# Binder design against a DUF3006 protein

The target is a DUF3006 domain-containing protein from Clostridiaceae. Its site spans strands bearing charged residues, nearby loops, and a partly hydrophobic helix that leads into the C-terminal tail.

Target sequence: MKNNMFIIDRLENNSVVLEDDCGNILTIDKSLIEGEIKEGNIVIKESGLFNVDIKATIDRKNKINALMKGMWE

Starting design, a 92-residue minibinder: QSAREIQKKIFKWIINNLKKILKKREKLFGPKKSEKDLLIEKLLNQHKKGEKLYNKGKGKRVRVENAKETLKGDFGDKLANAFESHVKKLKQ

All structures and outcomes here are computational predictions, not laboratory measurements. Each trial makes replacements in the incumbent, the best design so far, and is compared with it.

## Helix 3 and the other binder helices

Problem 1. What do D37Q in binder helix 2 and G73E in helix 3 do together?

Solution. The pair is predicted to improve binding and is carried forward. Binder position 37 trades its salt bridge to target R10 for a hydrogen bond. Binder E73 keeps glycine's backbone hydrogen bond to target R60, adds salt bridges to R60 and K63, and rests against K63 and I64. An acid plausibly suits this basic patch, though this trial alone cannot separate the replacements.

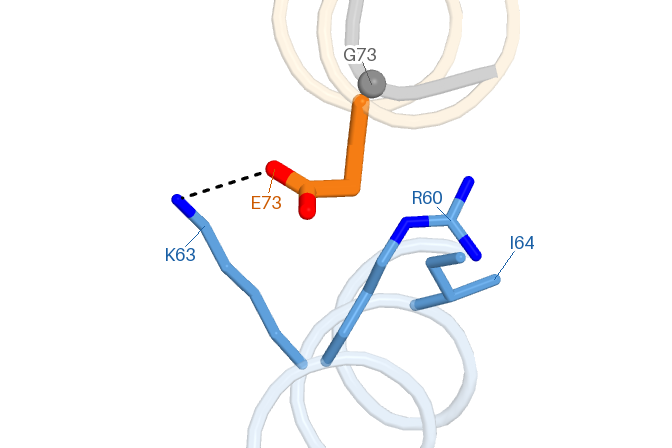
G73E beside target R60, K63 and I64, with the old residue gray, the new orange and the target's blue. The close-ups each come from a single predicted structure, whose polar contacts are dashed; some don't hold up in repeat predictions, and the text doesn't count them.

Problem 2. How does the binder fare with F29L in helix 1 and N66I in helix 3?

Solution. This combination is predicted to weaken binding greatly. The smaller L29 loses target V17 but still touches R10 and I25. Binder I66 exchanges a hydrogen bond to target G70's backbone for added packing against L67 and M71. Either loss could matter.

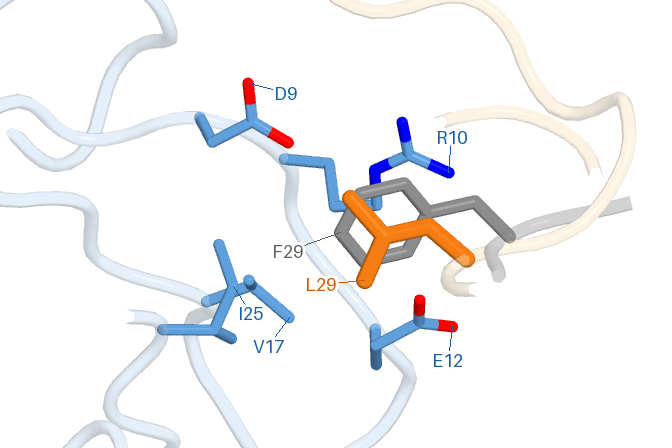
F29L among target D9, R10, E12, V17 and I25.

Problem 3. What if N66I accompanies H86I in binder helix 4?

Solution. Together they are predicted to impair binding severely. Binder N66 hydrogen-bonds to target G70, whereas H86 has no consistent target partner. The variant cannot be placed reliably, leaving the cause unclear.

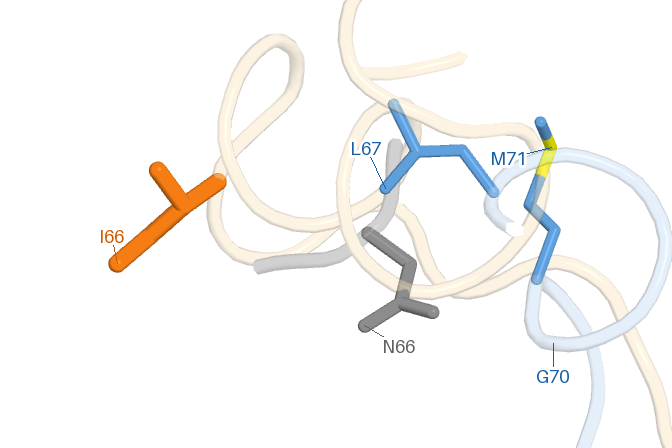
N66I overlaid on the incumbent's pose, near target L67, G70 and M71.

Problem 4. What follows from T70L alone, in binder helix 3?

Solution. It is predicted to diminish binding sharply. Threonine touches target M71, while leucine meets I64, L67 and M68 instead. Elsewhere, binder E35 changes partners, F29 loses target V17, and K32 loses its backbone bond to target R10. In this setting, the larger side chain may disturb how the binder sits.

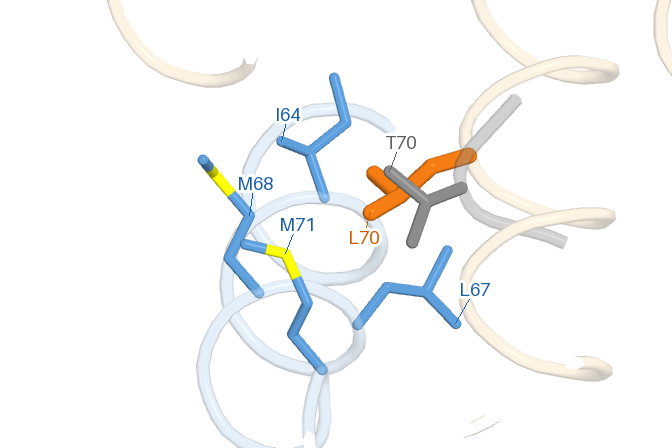
T70L with target I64, L67, M68 and M71.

## Around the loop between helices 1 and 2

Problem 5. How does S34D in this binder loop affect binding?

Solution. The replacement is predicted to weaken binding greatly. Serine nestles against target D9 and R10, hydrogen-bonding to the latter. No dependable pose emerges for aspartate, which may crowd the spot or repel D9.

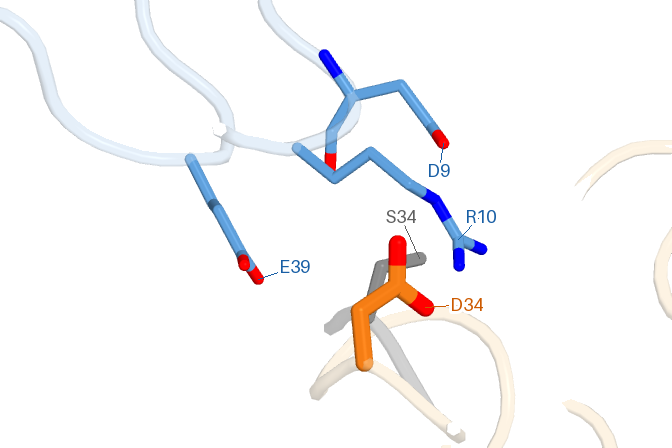
S34D overlaid on the incumbent's pose, near target D9, R10 and E39.

Problem 6. What about K32W with S34E, both in that loop?

Solution. They are predicted to impair binding severely. Binder K32 bonds to target R10 through its backbone, and S34 lies against target D9. The new contacts are uncertain, but added bulk or an acid beside D9 could be responsible.

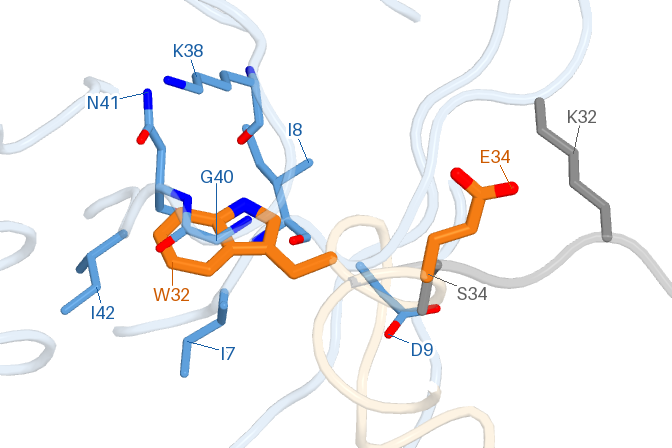
K32W and S34E overlaid on the incumbent's pose, near target residues including D9, K38 and G40.

Problem 7. What results from F29R in binder helix 1 and E35H in helix 2?

Solution. The trial's replacements are predicted to diminish binding markedly. In the incumbent, F29 covers target R10, V17 and I25, while E35 touches target E39. Arginine would bring positive charge to a partly hydrophobic surface beside R10, although without a trustworthy pose this explanation is tentative.

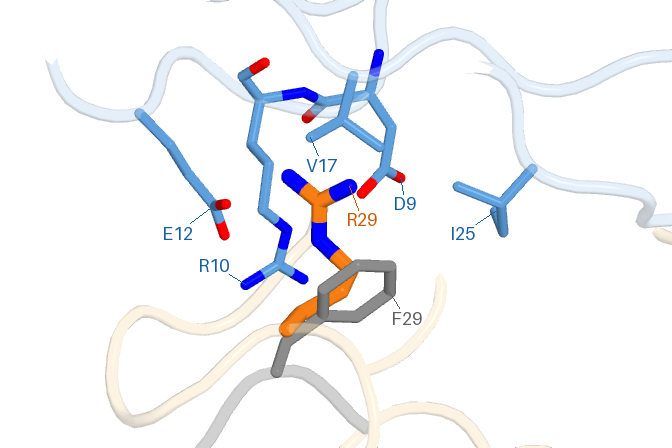
F29R overlaid on the incumbent's pose, near target D9, R10, E12, V17 and I25.

## Helices 2 and 3 and their adjoining loops

Problem 8. How does R61K, in the binder loop before helix 3, combine with N66I?

Solution. This pairing is predicted to weaken binding greatly. Binder R61 pairs backbone to backbone with target E73, which lysine could in principle also do. Isoleucine cannot supply asparagine's side-chain hydrogen bond to target G70, but the variant's placement is unresolved and neither replacement is isolated.

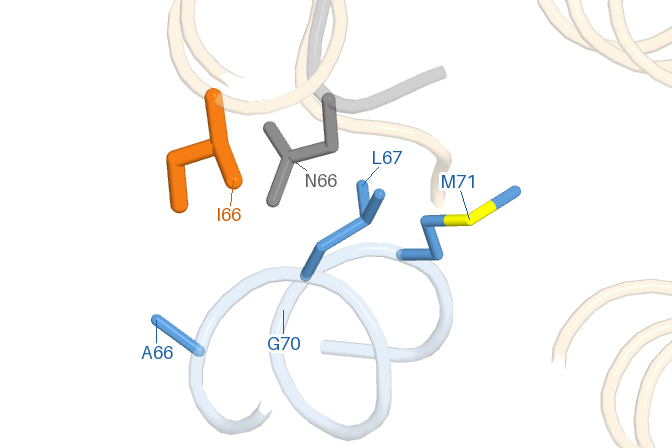
N66I with target A66, L67, G70 and M71.

Problem 9. What happens when Q37D returns aspartate to binder helix 2?

Solution. Q37D is predicted to strengthen binding and joins the incumbent. The hydrogen bond to target R10 becomes a salt bridge again, suggesting that this arginine prefers a charged partner. The incumbent now differs from the start only by G73E, which therefore earns credit for the earlier gain.

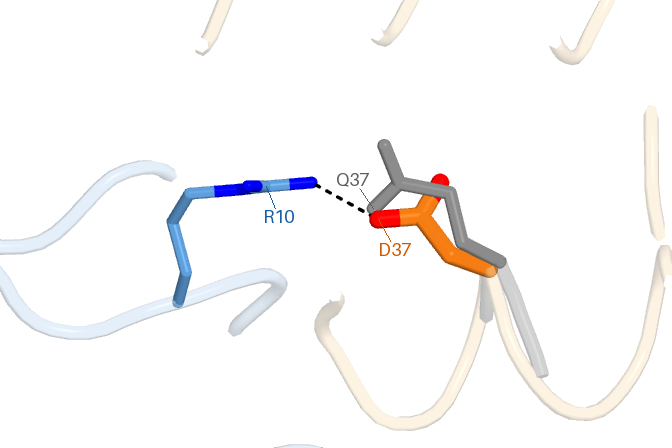
Q37D beside target R10.

Problem 10. What comes of K36Y in binder helix 2 and G76K in the loop after helix 3?

Solution. The two are predicted to impair binding substantially. Tyrosine reaches target I7, D9 and R60 but gives up lysine's salt bridge to E19. Binder K76 presses against target E19, D21 and G23, where glycine only grazes D21. Binder R25 also loses its bridge to E19, so the new contacts apparently fail to repay the lost charge pairing.

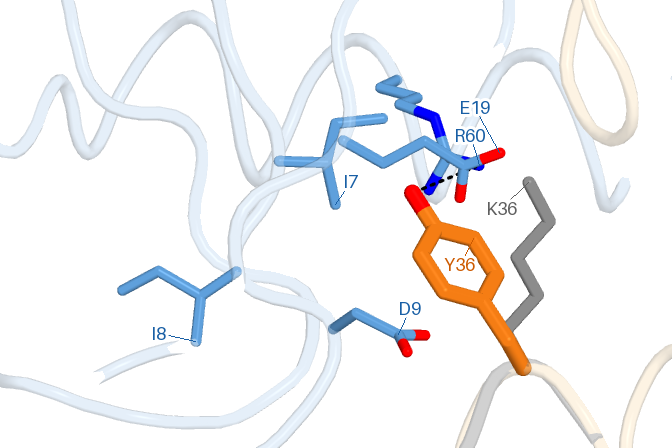
K36Y among target I7, I8, D9, E19 and R60.

Problem 11. How do H47F in binder helix 2 and R63K in the following loop fare?

Solution. They are predicted to leave binding about the same, so the incumbent stays. Phenylalanine retains histidine's contact with target W72 and adds M71. Lysine preserves arginine's backbone pairing with target M71, which may explain the tolerance.

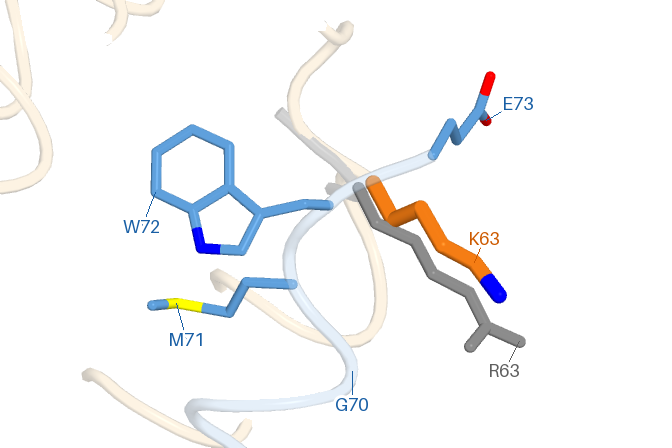
R63K alongside target G70, M71, W72 and E73.

Problem 12. What is the effect of K60N in that loop with A67F in binder helix 3?

Solution. Predicted binding is essentially unchanged, and neither replacement is kept. Binder position 60 loses target W72 but still touches target E73. Binder F67 settles against target M71, which alanine only brushes, while binder T70 loses that contact. Gains and losses may cancel.

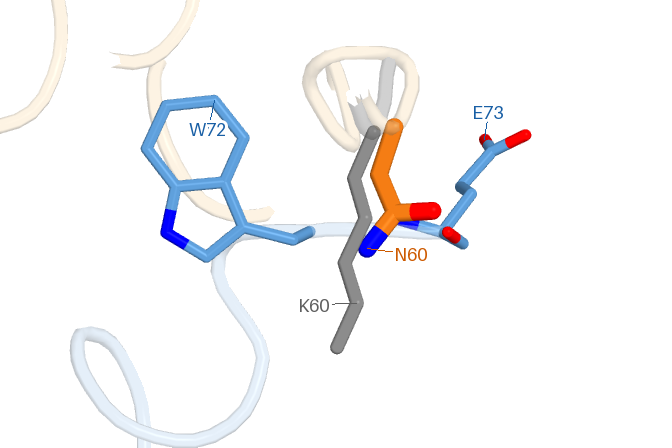
K60N beside target W72 and E73.

Problem 13. What happens when N66I and T70L are combined in binder helix 3?

Solution. The combination is predicted to boost binding and becomes the incumbent. Binder I66 gives up the hydrogen bond to target G70 and lies against L67, G70 and M71. Binder L70 keeps threonine's contact with target M71 and adds L67 and M68.

One helical turn apart, the two plausibly form a continuous hydrophobic surface. T70L alone and N66I with other partners fare poorly, which suggests mutual dependence. However, those trials carry binder Q37, so the restored D37 may also contribute.

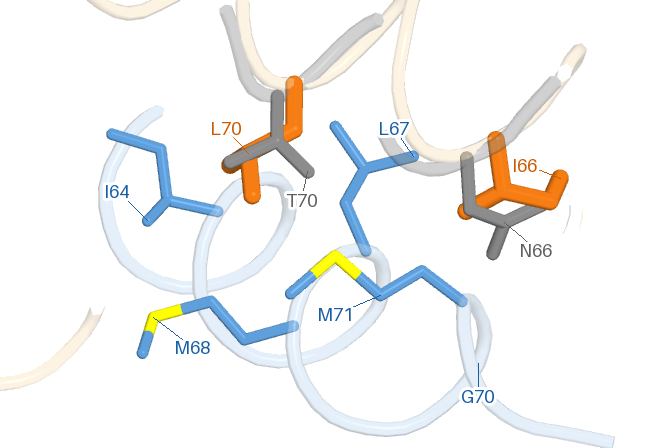
N66I and T70L against target I64, L67, M68, G70 and M71.

## Positions near target R10, D21 and M68

Problem 14. What do S34Y in the binder's first loop and L43I in helix 2 produce?

Solution. These replacements are predicted to diminish binding sharply. In the incumbent, S34 hydrogen-bonds to target D9 and R10, and L43 touches target M68. The variant has no reliable pose. Tyrosine may be too large, though isoleucine's different branching could also matter.

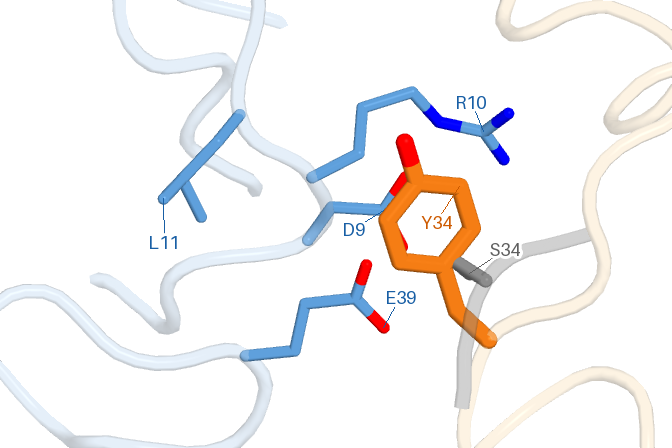
S34Y overlaid on the incumbent's pose, near target D9, R10, L11 and E39.

Problem 15. How does the binder respond to D37T in helix 2?

Solution. Threonine is predicted to weaken binding greatly. It scarcely reaches target R10, so the salt bridge disappears, and binder S34 loses its hold on R10 too. Aspartate may help position that arginine for neighboring contacts.

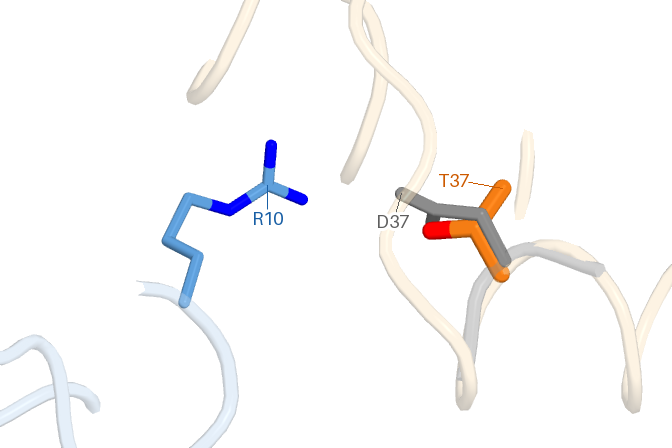
D37T beside target R10.

Problem 16. What does G76L do in the loop after binder helix 3?

Solution. It is predicted to impair binding severely. Glycine skims target D21, whereas leucine finds no lasting partner. The binder shifts, its H47 losing target M71 and its K60 losing target W72 and E73. With the G76K trial, this suggests that the loop needs glycine's small size or backbone freedom.

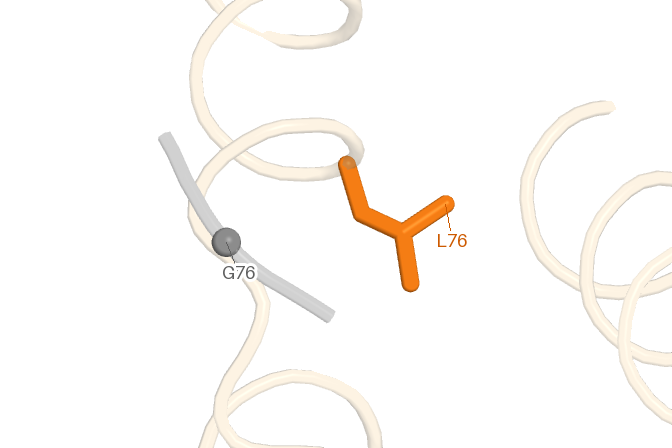
G76L with the old binder overlaid on the new pose and no target residue near enough to draw.

## The whole interface

The best design carries N66I, T70L and G73E, which together are predicted to strengthen binding greatly over the start. Its interface is modelled with confidence.

Final sequence: QSAREIQKKIFKWIINNLKKILKKREKLFGPKKSEKDLLIEKLLNQHKKGEKLYNKGKGKRVRVEIAKELLKEDFGDKLANAFESHVKKLKQ

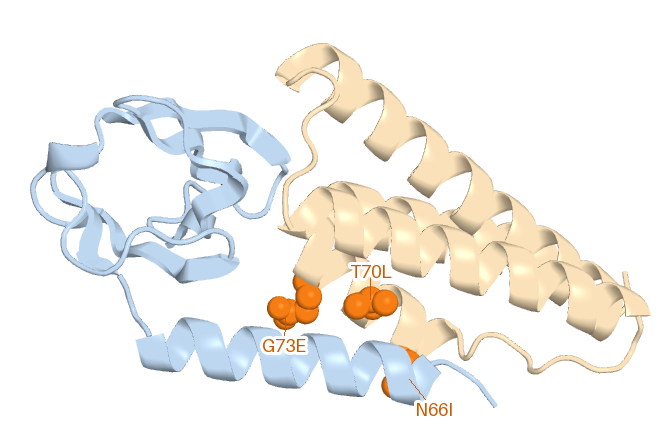
The final complex, with the target pale blue, the binder pale orange and side chains that differ from the start as orange spheres.

Along the target's helix, the predictions favor hydrophobic binder residues I66 and L70, introduced together, over target L67, M68 and M71, with binder L39 and L43 also covering M68. Beside them they favor an acid at binder position 73. In the final model, binder E69 and E73 pair with target K63, and binder D74 with target R60.

At the target's strands, they favor binder D37 opposite target R10, a small polar S34, an aromatic F29 over target V17 and I25, and basic R25 and K36 facing target E19. The target's tail pairs with the backbone of binder positions 61 and 63, and some side-chain variation nearby appears tolerated.

The predictions argue against making only half of the hydrophobic pair, putting acidic or bulky residues at binder position 34, removing the charge at 37, or replacing glycine at 76.